A phenylalanine in a helix near the target's C-terminus marked the binding site, with several side chains of the starting binder gathered around it. The target was a 4-fold beta flower domain-containing protein from Alphaproteobacteria, and the binder was an 89-residue minibinder that met it mainly through helices 1 and 3. All structures and effects on binding described here were computed, not measured in a laboratory.

Target sequence: MAMYVYSTEGEPIGFLFETCIYDLEGTPLGRIVGSRVHRIDGSYAGEWFKEMVVDRPTARPRSIPPIVAPEPRTPPGTGTRRRVVVDYGYADSFQRLYEVTAFSQAAE

Starting binder: GINLSDAEQRTLRRYAQLYLRMFRRRLKRYSGSRKLAGYAAEAIAILEQMLPLAEGENTPENNQKAFILFKRNKRVRARFHAQHRREHQ

Predicted complex (target, then binder):
Amino acid sequence: MAMYVYSTEGEPIGFLFETCIYDLEGTPLGRIVGSRVHRIDGSYAGEWFKEMVVDRPTARPRSIPPIVAPEPRTPPGTGTRRRVVVDYGYADSFQRLYEVTAFSQAAE
Amino acid sequence: GINLSDAEQRTLRRYAQLYLRMFRRRLKRYSGSRKLAGYAAEAIAILEQMLPLAEGENTPENNQKAFILFKRNKRVRARFHAQHRREHQ
Repeated sequence: MAMYVYSTEGEPIGFLFETCIYDLEGTPLGRIVGSRVHRIDGSYAGEWFKEMVVDRPTARPRSIPPIVAPEPRTPPGTGTRRRVVVDYGYADSFQRLYEVTAFSQAAE
Repeated sequence: GINLSDAEQRTLRRYAQLYLRMFRRRLKRYSGSRKLAGYAAEAIAILEQMLPLAEGENTPENNQKAFILFKRNKRVRARFHAQHRREHQ
């Protein structure tokens, strides 16, 4: 069963199915391995925390080998309501799943 | 110019669409804070310029313009988060 991934402000911004995170259009973005979230290319994006992808100060980032991207999936039904927000003080890191590799390399 | 694959350009489009929705909601939510509303409005302005580049012709020139906007937006988002921490700690 798919479940929503939320921003730190309670907005549904993606969904999770069988360890893979998708955007709301159903495109695979990454995968959860333990507490870590990785992009399809295996690079570290952030920590999985309370249905969010966040930057945690105590995280130990690491890369993994590139992942076989799963097939696109139908998003969950009409349950796109905001959820109640609890502020844990973490920065939202979900956007790192969208980082364009060519842009990251150009910035270096 | 920067070369993007068509898949990378689609990823950039999705990025811009998602964060436009998010910052428009932030602008409303934080309208009582001049600084937070200001950063949200700045992010919206940047993303509104980025989106047509990501939806348009995939050329190195367009991608270079989008890259400049992408870097600026990343900085504005960081400033928003830092300011949010100051106001809500």

Each mutant was made from the best design so far, the incumbent, and compared with it.

## Mutant 1: L12S

As a result of L12S, predicted affinity was lost. Binder L12, in helix 1, had rested against that phenylalanine, target F103. The mutant could not be placed reliably, but a small, polar serine was probably a poor partner for the ring.

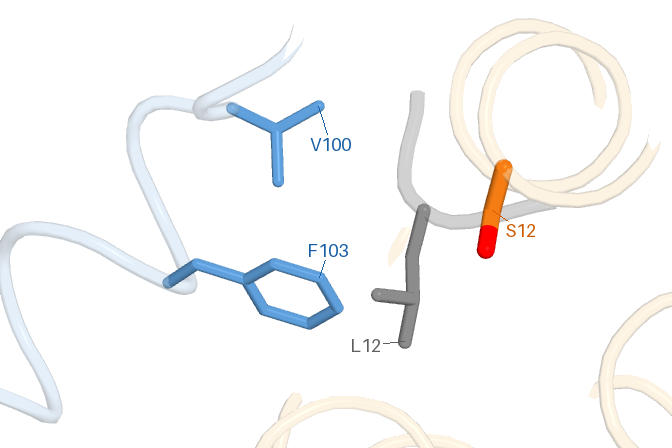
L12S beside target V100 and F103, with the old side chain gray, the new one orange and target residues blue. Here and below, any dashes link polar atoms that lie close in one sampled model; the text follows the consensus of the predictions, so the two can differ.

## Mutant 2: H81Y

H81Y was worth a look because it hardly moved predicted binding. Binder H81, in helix 3, had touched target A91. The modelled complex was too uncertain to show what tyrosine did there, and histidine stayed.

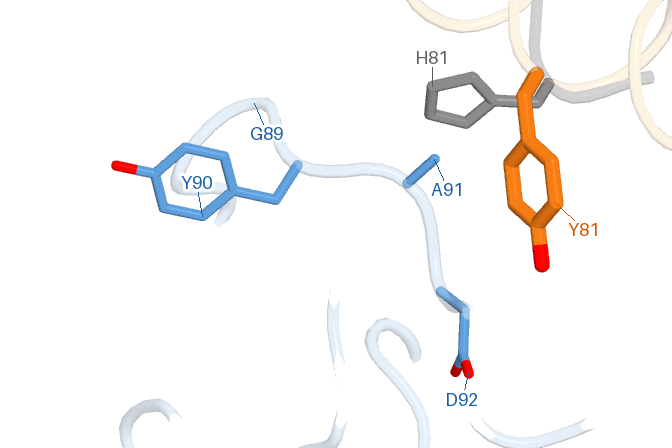
H81Y beside target G89, Y90, A91 and D92.

## Mutant 3: H81E

The H81E mutant was predicted to perform on par with the incumbent. Glutamate gave up target A91 and only grazed D92, while binder R25 stopped packing against target E11. Together with H81Y, this suggested that the histidine contributed little.

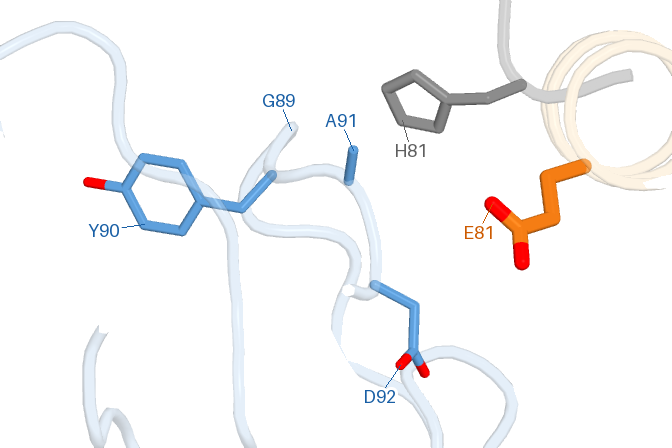
H81E beside target G89, Y90, A91 and D92.

## Mutant 4: E8L and A66Q

Due to E8L and A66Q, the modelled interaction was undermined. In helix 1, E8 had lain against target V100 and hydrogen-bonded to the backbone of A102; in helix 3, A66 had brushed target F103. A leucine side chain cannot make that bond, and glutamine may have crowded the ring, but no reliable pose emerged and neither mutation was tested alone.

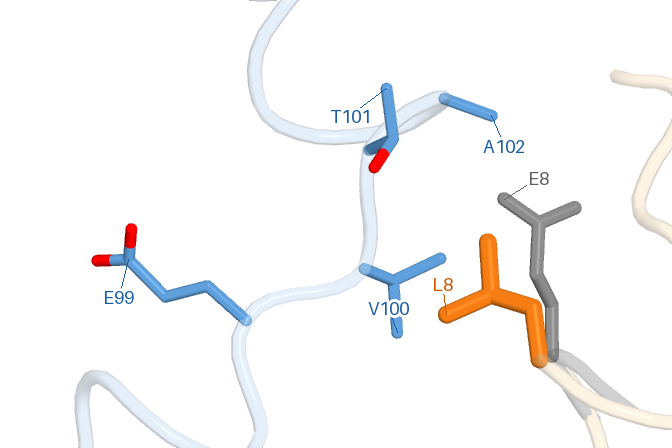
E8L, laid onto the earlier design's pose, near target V100 and A102.

## Mutant 5: R13P

When R13P was introduced, predicted binding held steady. Helix 1 lost its salt bridge from R13 to target E25, and contacts around target F94 and Q95 were rearranged. The bridge appeared dispensable, though proline, which usually strains a helix, brought no advantage.

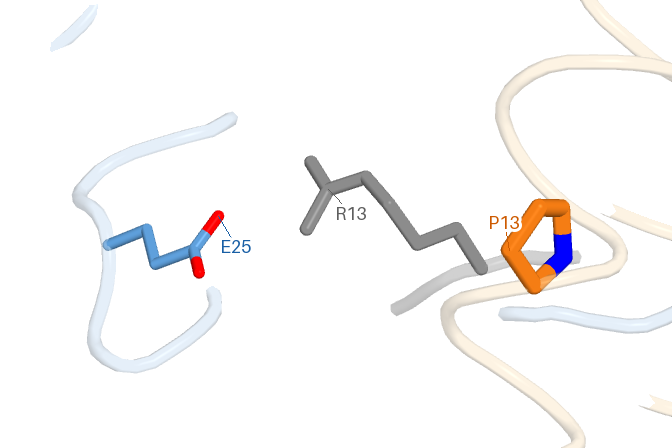
R13P beside target E25.

## Mutant 6: Y19M

The Y19M mutant was a far stronger predicted binder than the incumbent, and replaced it. Methionine kept this helix 1 position against target Q95 but lost tyrosine's hydrogen bond to that residue's backbone. Binder M22 and R26 now reached target D92, the latter through a salt bridge, and binder H81 met target Y90. The slimmer, flexible side chain may have let its neighbors settle closer.

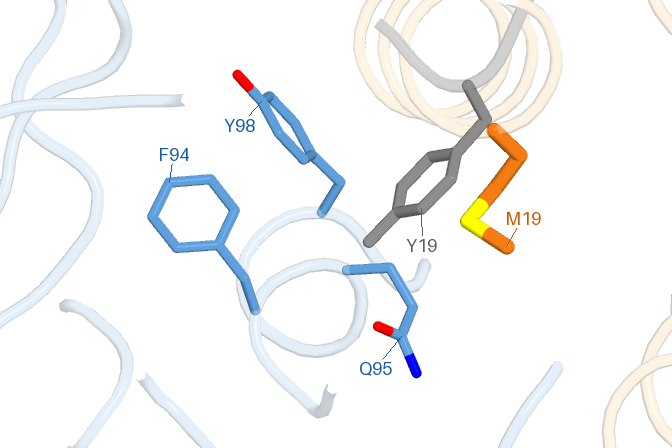
Y19M beside target F94, Q95 and Y98.

## Mutant 7: A66T

As a result of A66T, predicted affinity was neither gained nor lost. A66 in helix 3 by now sat against target F103, and threonine did the same. There seemed to be room for a slightly larger side chain, but no reward for it.

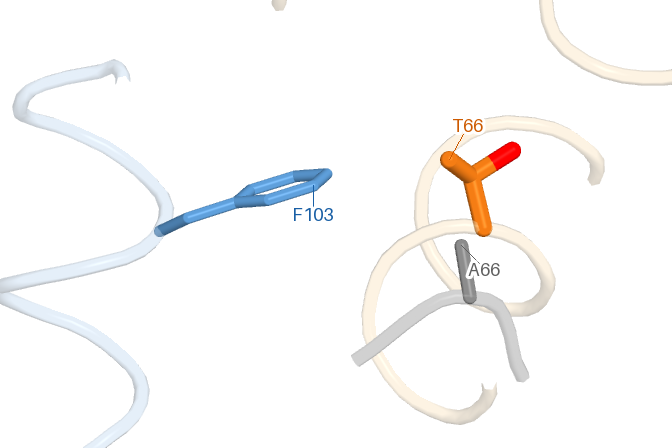
A66T beside target F103.

## Mutant 8: R26L

R26L deserved a look because it left computed binding about the same. Leucine kept this helix 1 position against target E9 but gave up salt bridges to E9 and D92. Binder R29 bridged to E9 instead and binder R77 hydrogen-bonded to the D92 backbone, which may have compensated.

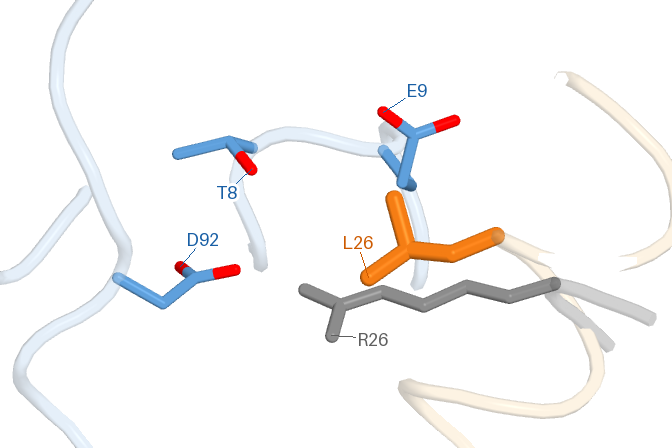
R26L beside target T8, E9 and D92.

## Mutant 9: H84K

The H84K mutant was predicted to perform better than the incumbent, and was carried forward. Late in helix 3, histidine had scarcely reached target D87, whereas lysine formed salt bridges with both D87 and E9. Its length and positive charge plausibly suited these acidic loops. Binder R29 also gained contact with target V85.

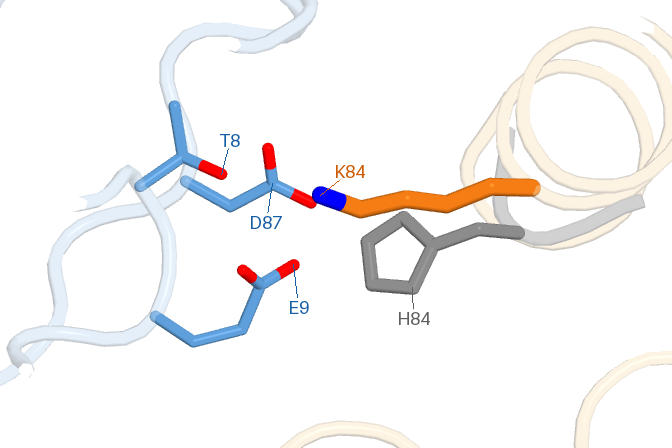
H84K beside target T8, E9 and D87.

## Mutant 10: L12I

With L12I, the modelled interaction was undisturbed overall, and leucine stayed. Isoleucine held on to target F103 and added V100, while binder Y15 and R77 lost contacts with target E99. Set beside L12S, this suggested that hydrophobic bulk mattered more here than exact shape.

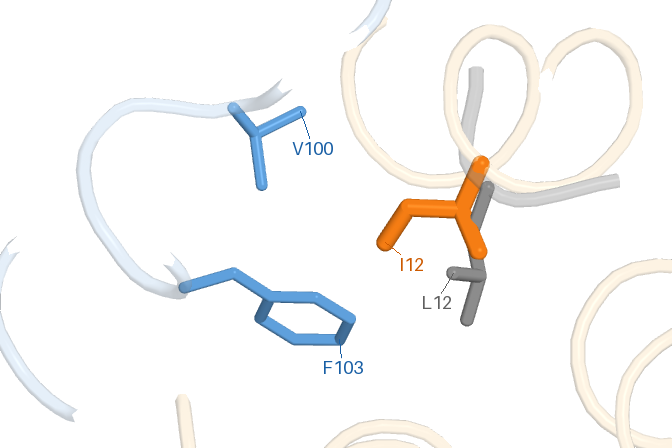
L12I beside target V100 and F103.

## Mutant 11: Y15M and K84H

Introducing Y15M and K84H gave looser predicted binding. In helix 1, Y15 had spanned target Q95, Y98 and E99, of which methionine kept only Y98. Returning to H84 removed lysine's salt bridges to target E9 and D87. That reversal undid an earlier gain, so the cost of Y15M itself remained unknown.

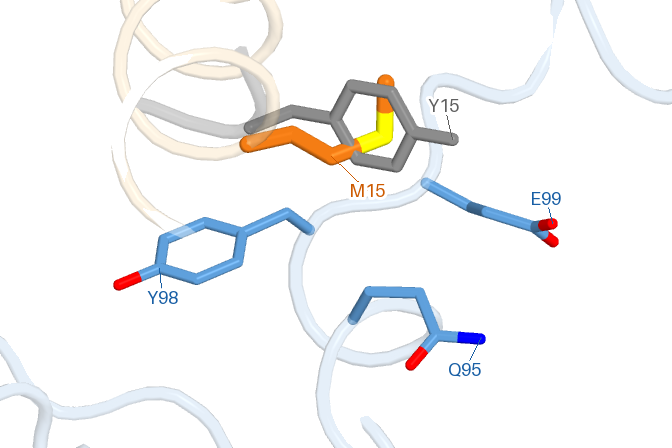
Y15M beside target Q95, Y98 and E99.

## Mutant 12: Y15A and K84L

The mutant with Y15A and K84L, set against the incumbent, was a far weaker predicted binder. Alanine reached only target Y98, and leucine touched target G89 in place of the salt bridges. Losing both the broad ring and the charge probably explained the drop, though their shares could not be separated.

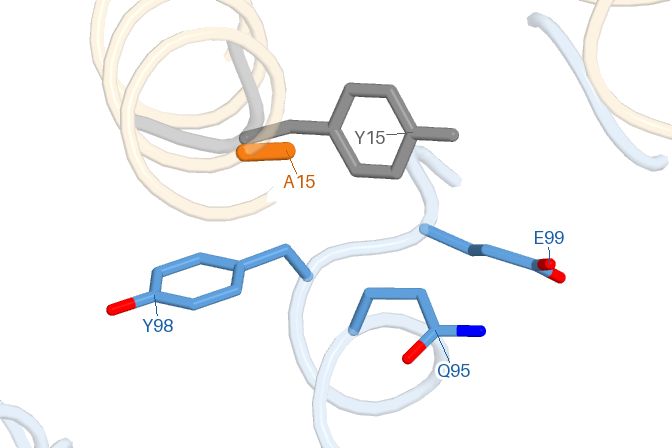
Y15A beside target Q95, Y98 and E99.

## Mutant 13: R77L

As a result of R77L, predicted affinity neither rose nor fell, and the incumbent stood. This helix 3 position traded a salt bridge with target E99 for a faint contact with Q95. Binder K74 took over the bridge, perhaps covering the loss.

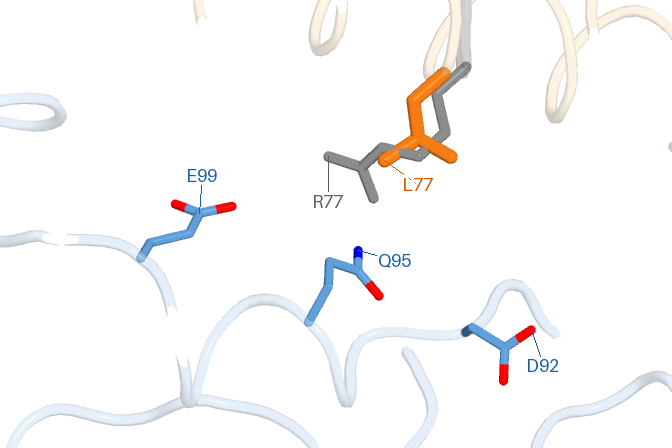
R77L beside target D92, Q95 and E99.

## Mutant 14: L18F

L18F was worth a look because it improved predicted binding, giving a new incumbent. Like leucine, phenylalanine reached from helix 1 to target I13, on a strand, and to the helical F94, Q95 and Y98. The larger ring probably filled this mostly hydrophobic patch better. Binder Y30 and H81 also gained hydrogen bonds to target E9 and the G89 backbone, respectively.

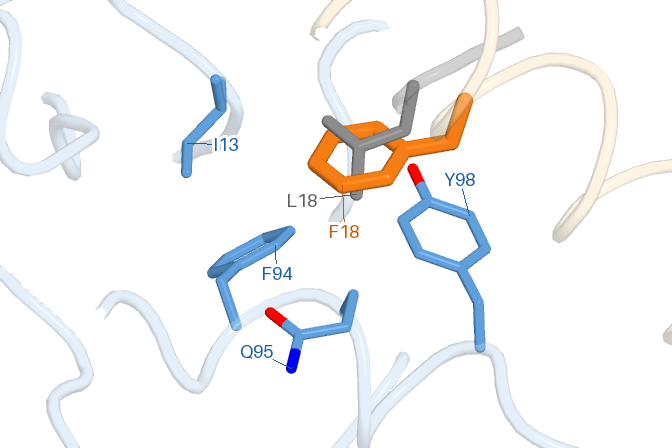
L18F beside target I13, F94, Q95 and Y98.

## Mutant 15: F80M

The F80M mutant performed on par with the incumbent in the predictions. F80, in helix 3, had only skimmed target E9, and methionine made no lasting contact. Binder R26 lost its salt bridge to E9 at no evident cost.

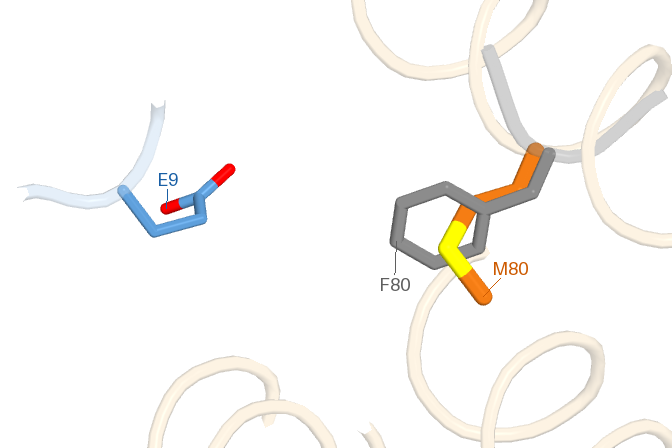
F80M beside target E9.

## Mutant 16: F80V

F80V left the computed interaction undisturbed. Valine found no stable partner on the target, while binder R29 gained contacts with target E9 and E11. Position 80 appeared peripheral, and phenylalanine stayed.

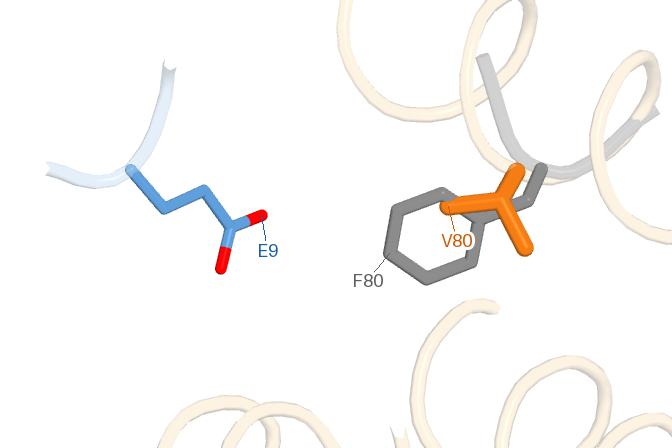
F80V beside target E9.

## Mutant 17: F67L and R77L

Introducing F67L and R77L gave tighter predicted binding, and both helix 3 mutations were kept. L67 retained target F103 and A106 but released A107, and L77 settled against target Q95, which arginine had only grazed. Binder F70 gained target S104, and binder K71 hydrogen-bonded to the A106 backbone, so the smaller L67 may have allowed a closer approach. R77L alone had been neutral, but on an earlier incumbent, so F67L could not take sole credit.

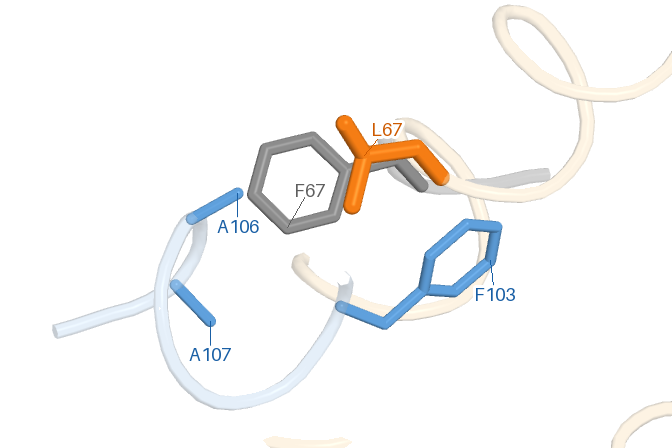
F67L beside target F103, A106 and A107.

## Mutant 18: R26G and K74M

The mutant with R26G and K74M was a weaker predicted binder than the incumbent. Salt bridges vanished from R26 to target E9 and D92 and from K74, in helix 3, to target E99, and the binder shifted on the target. Either lost charge could have mattered, as could glycine's tendency to loosen a helix.

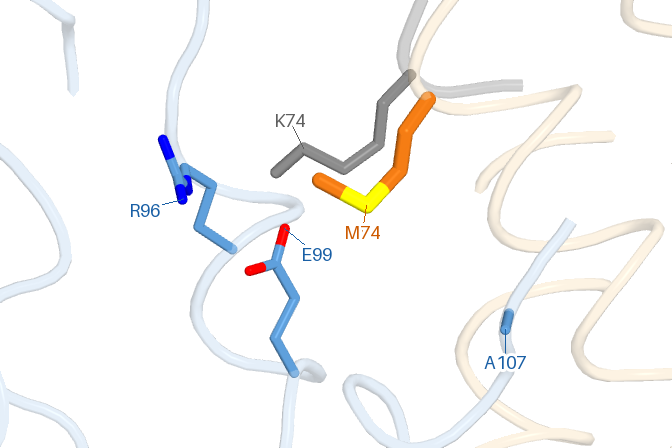
K74M beside target R96, E99 and A107.

## Mutant 19: R26N

As a result of R26N, predicted affinity was essentially unchanged, and arginine stayed. Asparagine barely reached target E9 and made neither salt bridge, while binder R29 gained one with target E11. As with R26L, the bridges seemed expendable, which pointed to glycine itself, K74M or the combination as the previous mutant's problem.

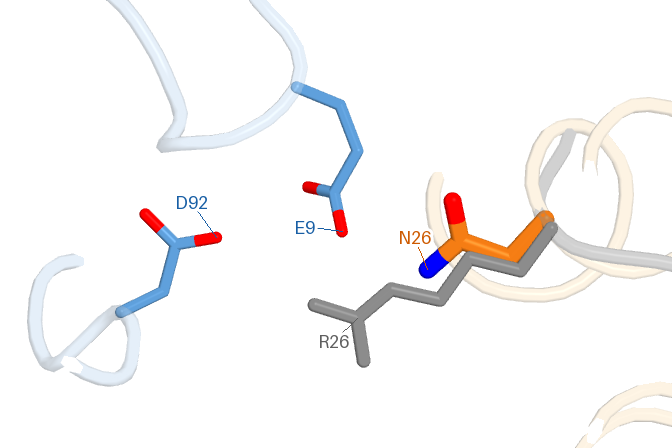
R26N beside target E9 and D92.

## The resulting design

The best design was mutant 17, which carried L18F, Y19M, F67L, R77L and H84K and was predicted to bind far better than the start.

Final sequence: GINLSDAEQRTLRRYAQFMLRMFRRRLKRYSGSRKLAGYAAEAIAILEQMLPLAEGENTPENNQKALILFKRNKRVLARFHAQKRREHQ

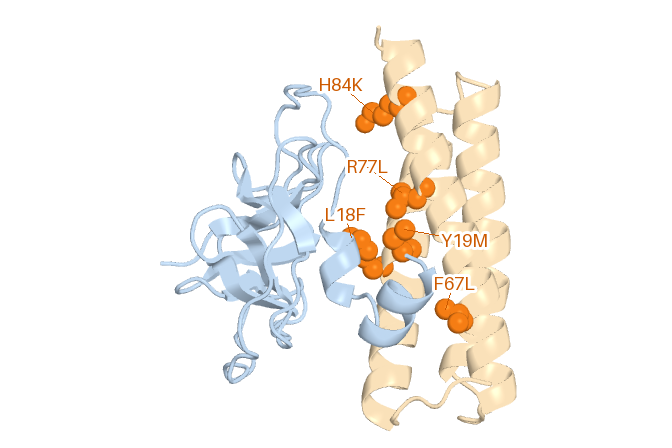
The final complex, with the target pale blue, the binder pale orange and side chains that differ from the start as orange spheres.

## What the target wanted

The predictions favored hydrophobic cover for two patches. Around target F103, that meant leucine or isoleucine at binder position 12 and leucine at 67, adopted together with L77 beside target Q95. Around target I13, F94, Q95 and Y98, it meant phenylalanine at binder position 18, methionine rather than tyrosine at 19, and probably tyrosine at 15. The acidic loops bearing target E9 and D87 favored lysine at binder position 84, although only its bridge to E9 persisted in the final model.

Binder positions 13, 26, 80 and 81 tolerated the single mutations tried. The predictions argued against serine at 12, pairing E8L with A66Q or R26G with K74M, and above all stripping away both the ring at 15 and the positive charge at 84.